# Design review: a minibinder for a bacterial DUF1048 domain-containing protein

Target sequence, possibly one domain of the full protein: MNGKREWRSLEKRAKVLPHDYKVAYDEIKQYIWKSSGVSTIDVFKFLLDMFEEGAASNKKVLDITGSDVAAFCDELVRGEQSYFEDCRKKLNKNIAKKLDK

Starting binder, 63 residues: SEEAREIIARLPYYSANNQEIFVRRLIKIASKEELEEALEILKKYGVSPELVEALEKAIKEAQ

Predicted structure:
């Protein structure tokens, strides 16, 4: 249920982006879905944060992503994966600690 | 805010380029206490002096 509501909120935000940002968002979304999977909704939240900030500052899309847009996307996904990996480690550690004590 | 706390939790794991963008967002949306937390994280993880300076300035101006 949270994912469905969050997803609709993200799509509403994307819909009101300036044209070039909307085009880039849609292309990036397709790319990330092909390469990453379900756990990427937070990546799209951060992507929209970055694009909204860029648009408000009158920056071009490529000023935000650089010319290698795929590399920019891979960096975002890797960052989120690293965060999630640490979350998994913390869960395992906390369970072991609590069951031992 | 929830958005600010989510960004703060991710700062150590993201690239320097992404951290710069996140810091700019935090300055606009985060409370003073949240900015102070982000500052401590950036100092701890040895991130760009420019981002540390930007947070320090924003915290001072939040007073």
């Amino acid at each position: 249920m949270n994912g469905k509501r969050e997803w609709r909120s993200l799509e509403k935000r994307a819909k009101v982006l300036p044209h070039d940002y909307k085009v880039a968002y849609d292309e990036i979304k397709q790319y990330i879905w092909k390469s990453s999977g379900v756990s990427t909704i937070d990546v799209f939240k951060f992507l929209l944060d970055m694009f909204e900030e860029g648009a408000a500052s009158n920056k071009k899309v490529l000023d935000i992503t650089g010319s290698d847009v795929a590399a920019f996307c891979d960096e975002l996904v890797r960052g989120e994966q690293s965060y999630f990996e640490d979350c998994r480690k913390k869960l395992n550690k906390n369970i072991a600690k609590k069951l031992d004590k | 805010s929830e958005e600010a706390r989510e960004i703060i939790a991710r700062l150590p794991y993201y690239s320097a380029n992404n951290q710069e963008i996140f810091v700019r967002r935090l300055i606009k949306i985060a409370s003073k206490e949240e900015l102070e937390e982000a500052l401590e994280i950036l100092k701890k993880y040895g991130v760009s002096p420019e981002l540390v300076e930007a947070l320090e300035k924003a915290i001072k101006e939040a007073q």

The site is mostly helical. The target presents nonpolar side chains, including Phe46, Met50 and Leu76, among acidic ones such as Asp42, Glu53, Glu75, Glu80 and Asp86. The starting binder meets this surface with helix 1, helix 2 and the loop between them.

All structures and binding outcomes here are computational estimates, and none has been measured. Each design is made from the template, meaning the best design so far, and is compared with it.

## Helix 1 and the adjoining loop

Y13F gives a far poorer predicted binder and is dropped. In the template, binder Tyr13 lies against target Ser82, Tyr83 and Asp86 and forms a hydrogen bond to Asp86. Phenylalanine lacks only the hydroxyl, which suggests that this bond matters. The mutant cannot be placed reliably on the target, so its own contacts are unknown.

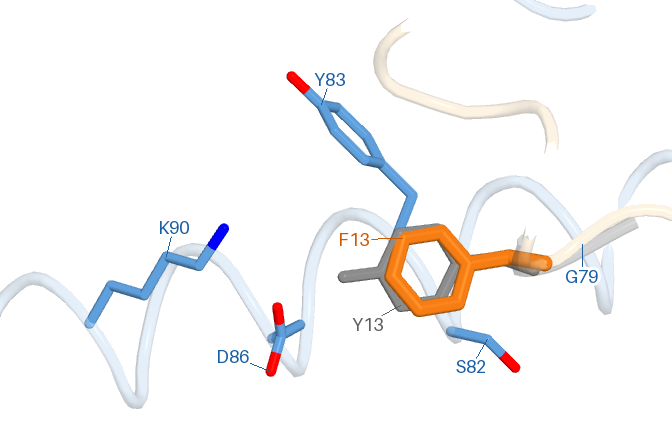
Y13F laid onto the template's pose near target Ser82, Tyr83 and Asp86, with the old side chain in gray, the new one in orange and target residues in blue. Only one of the repeated predictions is pictured each time, with dashes for its possible hydrogen bonds; the text counts only contacts that most of the models share.

With R10V, computed binding goes down sharply, and the template stays. Binder Arg10 forms salt bridges with target Asp42 and Glu80 while resting against Phe46 and Tyr83. Valine has neither the charge nor the reach of arginine, but with no trustworthy model of the mutant complex, this design cannot show which loss matters.

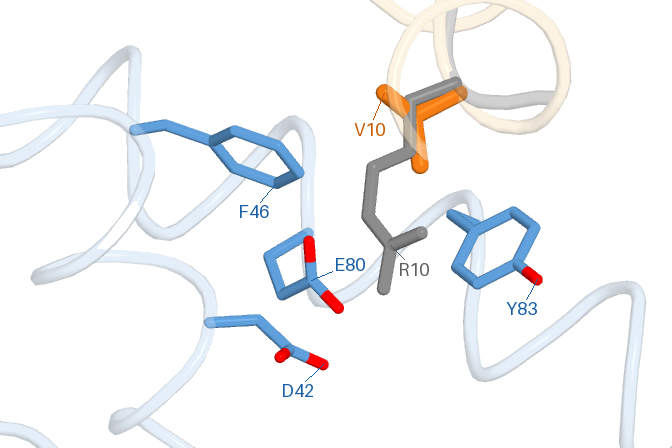
R10V superimposed on the template's pose, with target Asp42, Phe46, Glu80 and Tyr83.

The pair Y14L and N17H is strongly disfavored by the calculation and is set aside. Binder Tyr14, in the loop, covers target Leu76, Gly79 and Glu80 and hydrogen-bonds to Glu80, including its backbone. Binder Asn17, in helix 2, only grazes target Ile64, Phe72 and Glu75. No dependable pose emerges for the mutant. Losing the broad aromatic ring is a plausible cause, although the histidine could also be responsible.

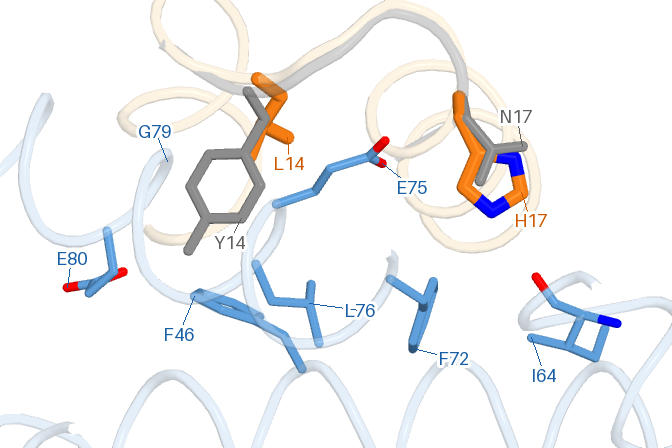
Y14L and N17H overlaid on the template's pose, with target Ile64, Phe72, Glu75, Leu76, Gly79 and Glu80.

## Helix 2 and the loop

K28R improves the modelled interface and enters the template. Like the lysine before it, binder Arg28 lies against target Glu53 and forms a salt bridge with it. The gains appear nearby on helix 2: binder Arg24 and Arg25 now touch target Glu53, and Arg25 pairs with target Glu52. Arginine's broader charged group may help settle the helix against this acidic patch.

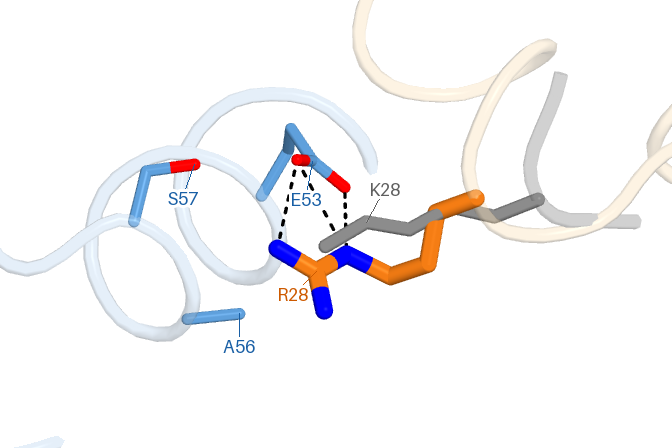
K28R beside target Glu53, Ala56 and Ser57.

Computed binding goes up with Y14F and N18I together, and both are carried forward. Binder Phe14 keeps a ring against target Leu76 and Gly79 but gives up the hydrogen bonds to Glu80. Where binder Asn18 touches target Met50, Ile18 instead meets Phe72, Glu75 and Leu76. Binder Ile21 also reaches target Ile64, and binder Ser15 now bonds to target Glu75 through its own backbone. Better nonpolar packing probably outweighs the lost hydrogen bonds, though neither mutation can be credited alone.

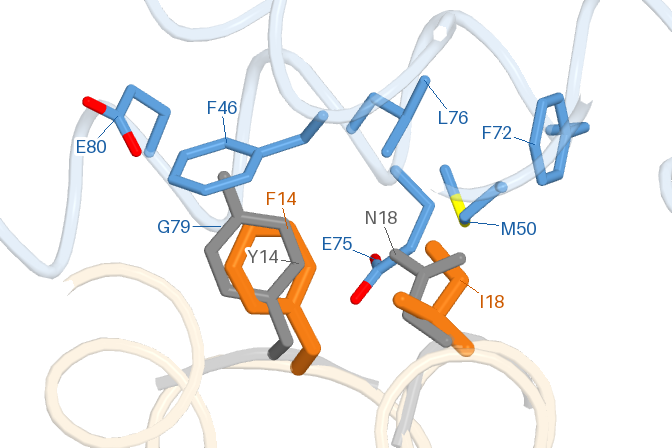
Y14F and N18I among target Met50, Phe72, Glu75, Leu76, Gly79 and Glu80.

## Along target residues Glu75 to Asp86

Combining E3D with R10I leaves computed binding about the same, so neither is kept. In helix 1, shortening binder Glu3 to aspartate withdraws a negative charge from beside target Asp49. Binder Ile10 retains contact with target Phe46 and Tyr83 but loses the salt bridges to Asp42 and Glu80. Among other shifts, binder Ile7 leaves target Phe46.

The salt bridges of Arg10 are therefore dispensable in this setting. Isoleucine may preserve packing that valine cannot, but relief of repulsion at position 3 or the newer template could also explain the contrast with R10V.

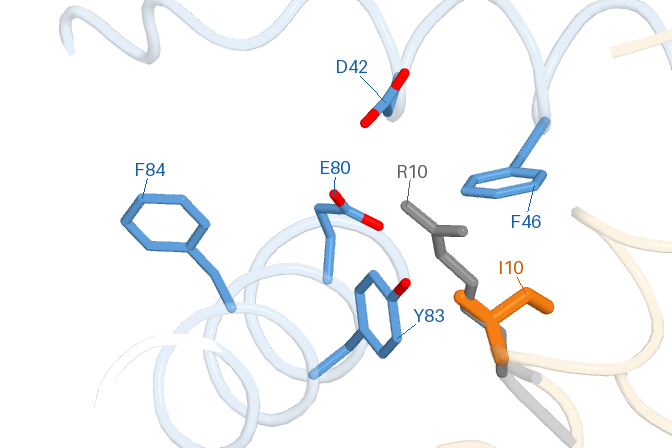
R10I with target Asp42, Phe46, Glu80 and Tyr83.

Y13L is a poorer predicted binder than the template and is discarded. Binder Leu13 still touches target Ser82 and Tyr83, but both the packing and the hydrogen bond with Asp86 disappear. Phenylalanine and leucine each lack the hydroxyl and each fare worse, which supports a role for that bond. Their penalties differ in size, but so do the templates they start from in quality.

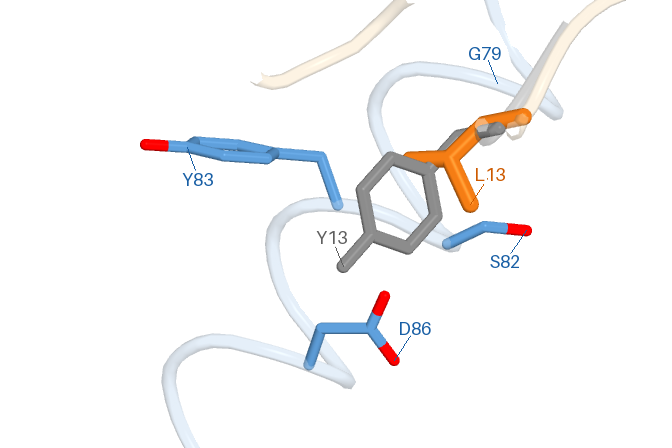
Y13L next to target Gly79, Ser82, Tyr83 and Asp86.

The calculation is indifferent to S15M, and serine stays. At this loop position, either residue touches target Glu75 and hydrogen-bonds to it through the binder's backbone. A backbone bond needs no particular side chain, which likely explains the tolerance.

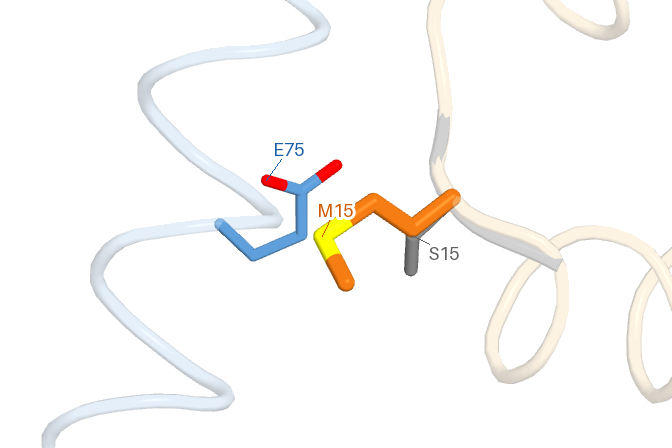
S15M beside target Glu75.

## Around target residues Phe46 and Met50

I21W is computed to be favorable and becomes part of the template. Binder Ile21, in helix 2, contacts target Met50 and Ile64. Tryptophan keeps those partners and extends to target Glu53, Gly54 and Lys59. Its large, flat ring appears to fill space that isoleucine leaves open, helped by the absence of a side chain on Gly54. Nearby, binder Arg25 gains a salt bridge to target Asp49 and loses its packing against Glu53.

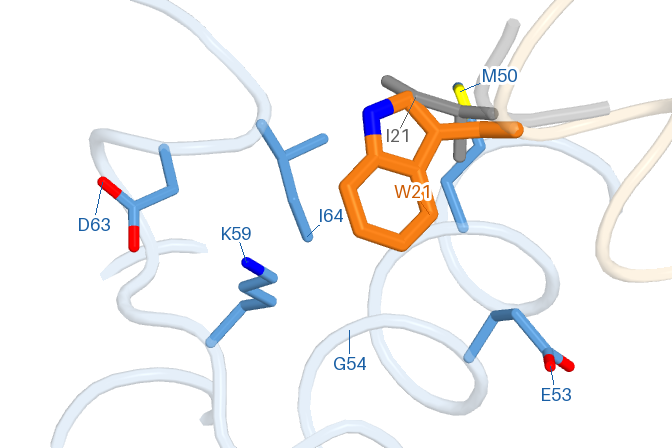
I21W among target Met50, Glu53, Gly54, Lys59 and Ile64.

With E6W and F14Y, the modelled interface deteriorates, and the template is retained. In helix 1, binder Trp6 trades the glutamate's salt bridge with target Lys45 for packing and a hydrogen bond with Asp42, previously a like-charged neighbor. Binder Tyr14 recovers its hydrogen bonds to target Glu80. Meanwhile, binder Arg10 settles against target Glu80 and loses Asp42 and Phe46, and binder Ile18 loses target Glu75. The new bonds may not repay this disturbance, but the cost cannot be assigned to either mutation.

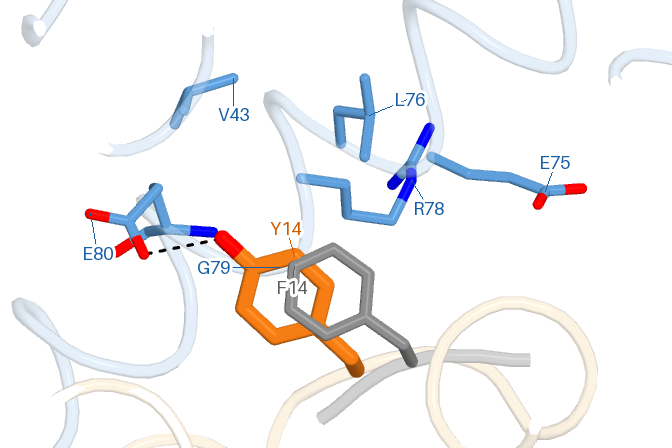
F14Y with target Glu75, Leu76, Gly79 and Glu80.

I7L together with R25A yields a better predicted binder, which becomes the template. Binder Leu7, in helix 1, keeps contact with target Phe46 and adds Asp49, while binder Glu3 gains a salt bridge to target Lys45. In helix 2, binder Ala25 still touches target Asp49 but gives up the arginine's salt bridges to Asp49, Glu52 and Glu53. It also removes a positive charge from near target Arg13. Exposed salt bridges often contribute little, so closer packing and less repulsion could outweigh them. The two mutations are not tested separately.

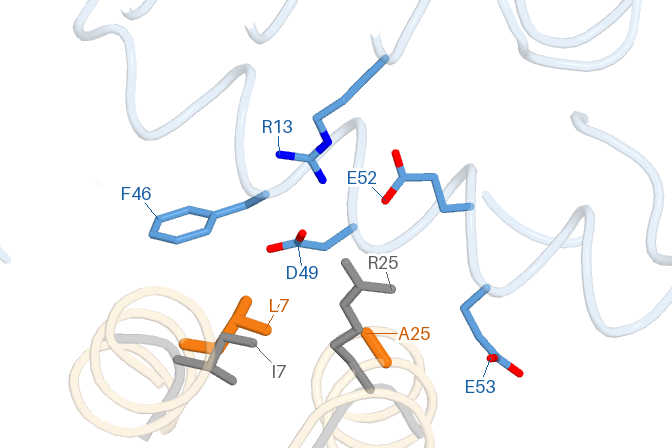
I7L and R25A with target Arg13, Phe46, Asp49, Glu52 and Glu53.

A9G makes no appreciable difference to computed binding and is not adopted. Alanine and glycine at this helix 1 position both merely brush target Tyr83, so the methyl group seems to add little to the interface.

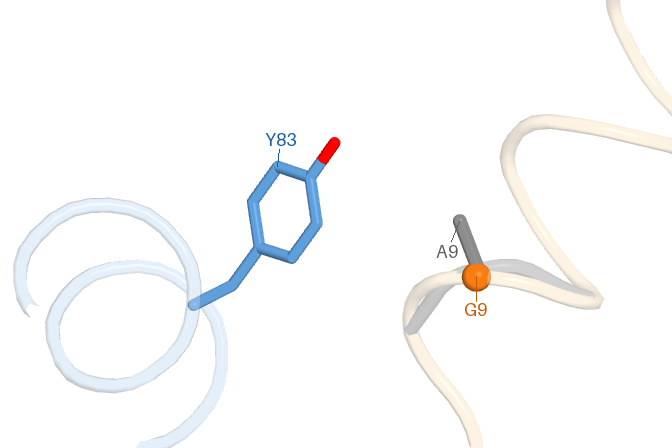
A9G near target Tyr83.

F22M is disfavored by the calculation, so phenylalanine remains. Binder Phe22, in helix 2, sits against target Phe46 and Met50, whereas methionine makes only marginal contact with Met50. New contacts from binder Ala9 to target Tyr83 and from binder Arg10 to target Asp42 do not compensate. A rigid aromatic face probably suits this patch better than a flexible chain, even a nonpolar one.

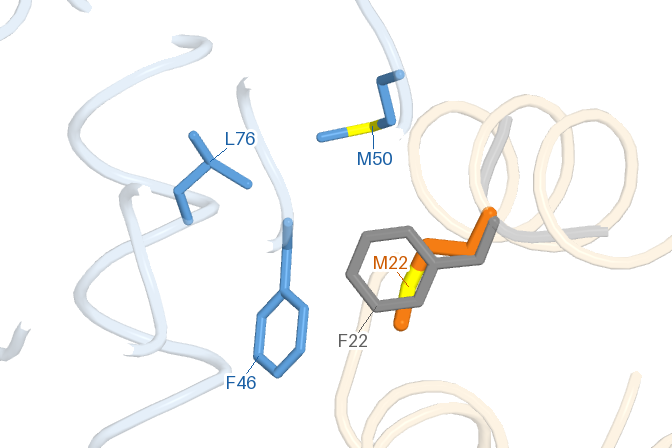
F22M with target Phe46, Met50 and Leu76.

## Helices 3 and 4

After E36K, computed binding is essentially level, and the template stands. Neither residue at this helix 3 position holds a steady contact with the target, which probably explains why reversing the charge matters so little.

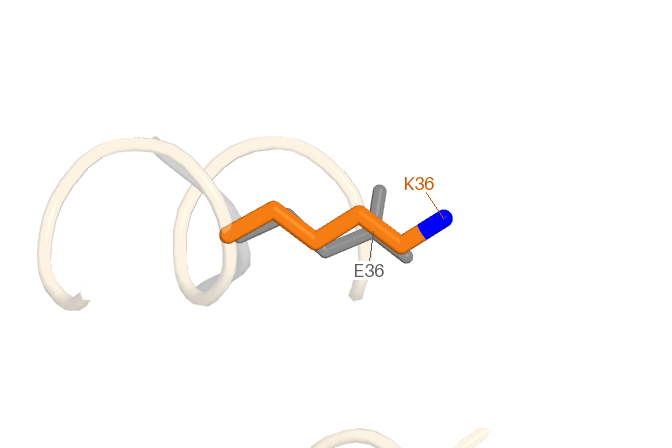
E36K, with no target residue close enough to be drawn.

K44E, the opposite charge swap in the same helix, is neutral in the calculation and is left out. Binder position 44 has no lasting partner on the target before or after the mutation.

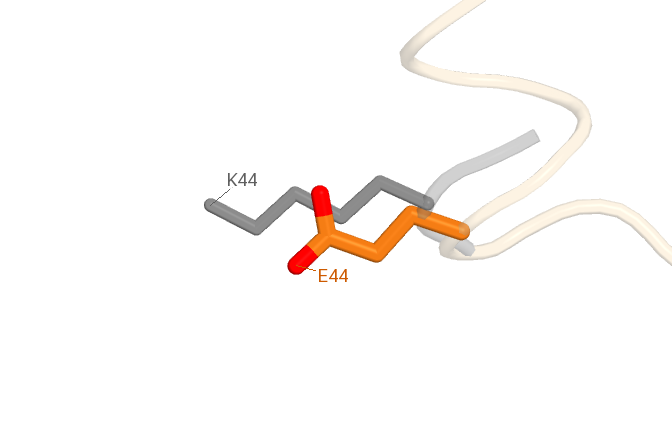
K44E, with no target residue near enough to show.

P49E leaves the modelled interface about as good as before and is not retained. Proline and glutamate differ greatly in backbone freedom and charge, but neither engages the target consistently from this position in binder helix 4.

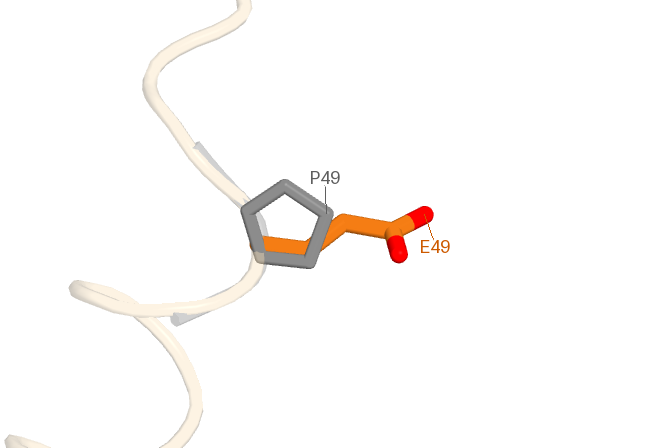
P49E, with no target residue within drawing range.

## The whole interface

The best design carries I7L, Y14F, N18I, I21W, R25A and K28R. It is a far better predicted binder than the starting design, and its interface is modelled with confidence.

Final sequence: SEEARELIARLPYFSANIQEWFVRALIRIASKEELEEALEILKKYGVSPELVEALEKAIKEAQ

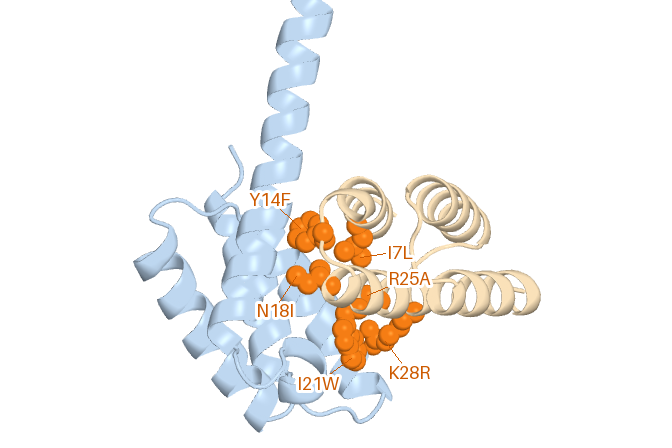
The whole final complex, with the target in pale blue, the binder in pale orange and side chains that differ from the start as orange spheres.

The predictions favor a binder that covers the target's nonpolar surface with large, well-fitting side chains. The clearest evidence is for binder Trp21, spanning target Met50, Gly54 and Ile64, and binder Phe22, on target Phe46 and Met50. Binder Phe14 and Ile18 around target Leu76 are supported only as a pair, as are binder Leu7 and the small Ala25 beside target Asp49.

Among the polar contacts, the calculation favors a tyrosine at binder position 13 to hydrogen-bond with target Asp86, and an arginine at 28 to pair with target Glu53. Binder position 10 appears to need enough reach to meet target Phe46 and Tyr83, which arginine supplies, as does isoleucine alongside E3D.

The predictions argue against phenylalanine or leucine at binder position 13, valine at 10 and methionine at 22, and against the combinations Y14L with N17H and E6W with F14Y. The mutations tried at 9, 15, 36, 44 and 49 offer no computed gain. Although the site is acidic, extra salt bridges and hydrogen bonds do not reliably raise predicted binding, and some favored designs give them up while gaining packing.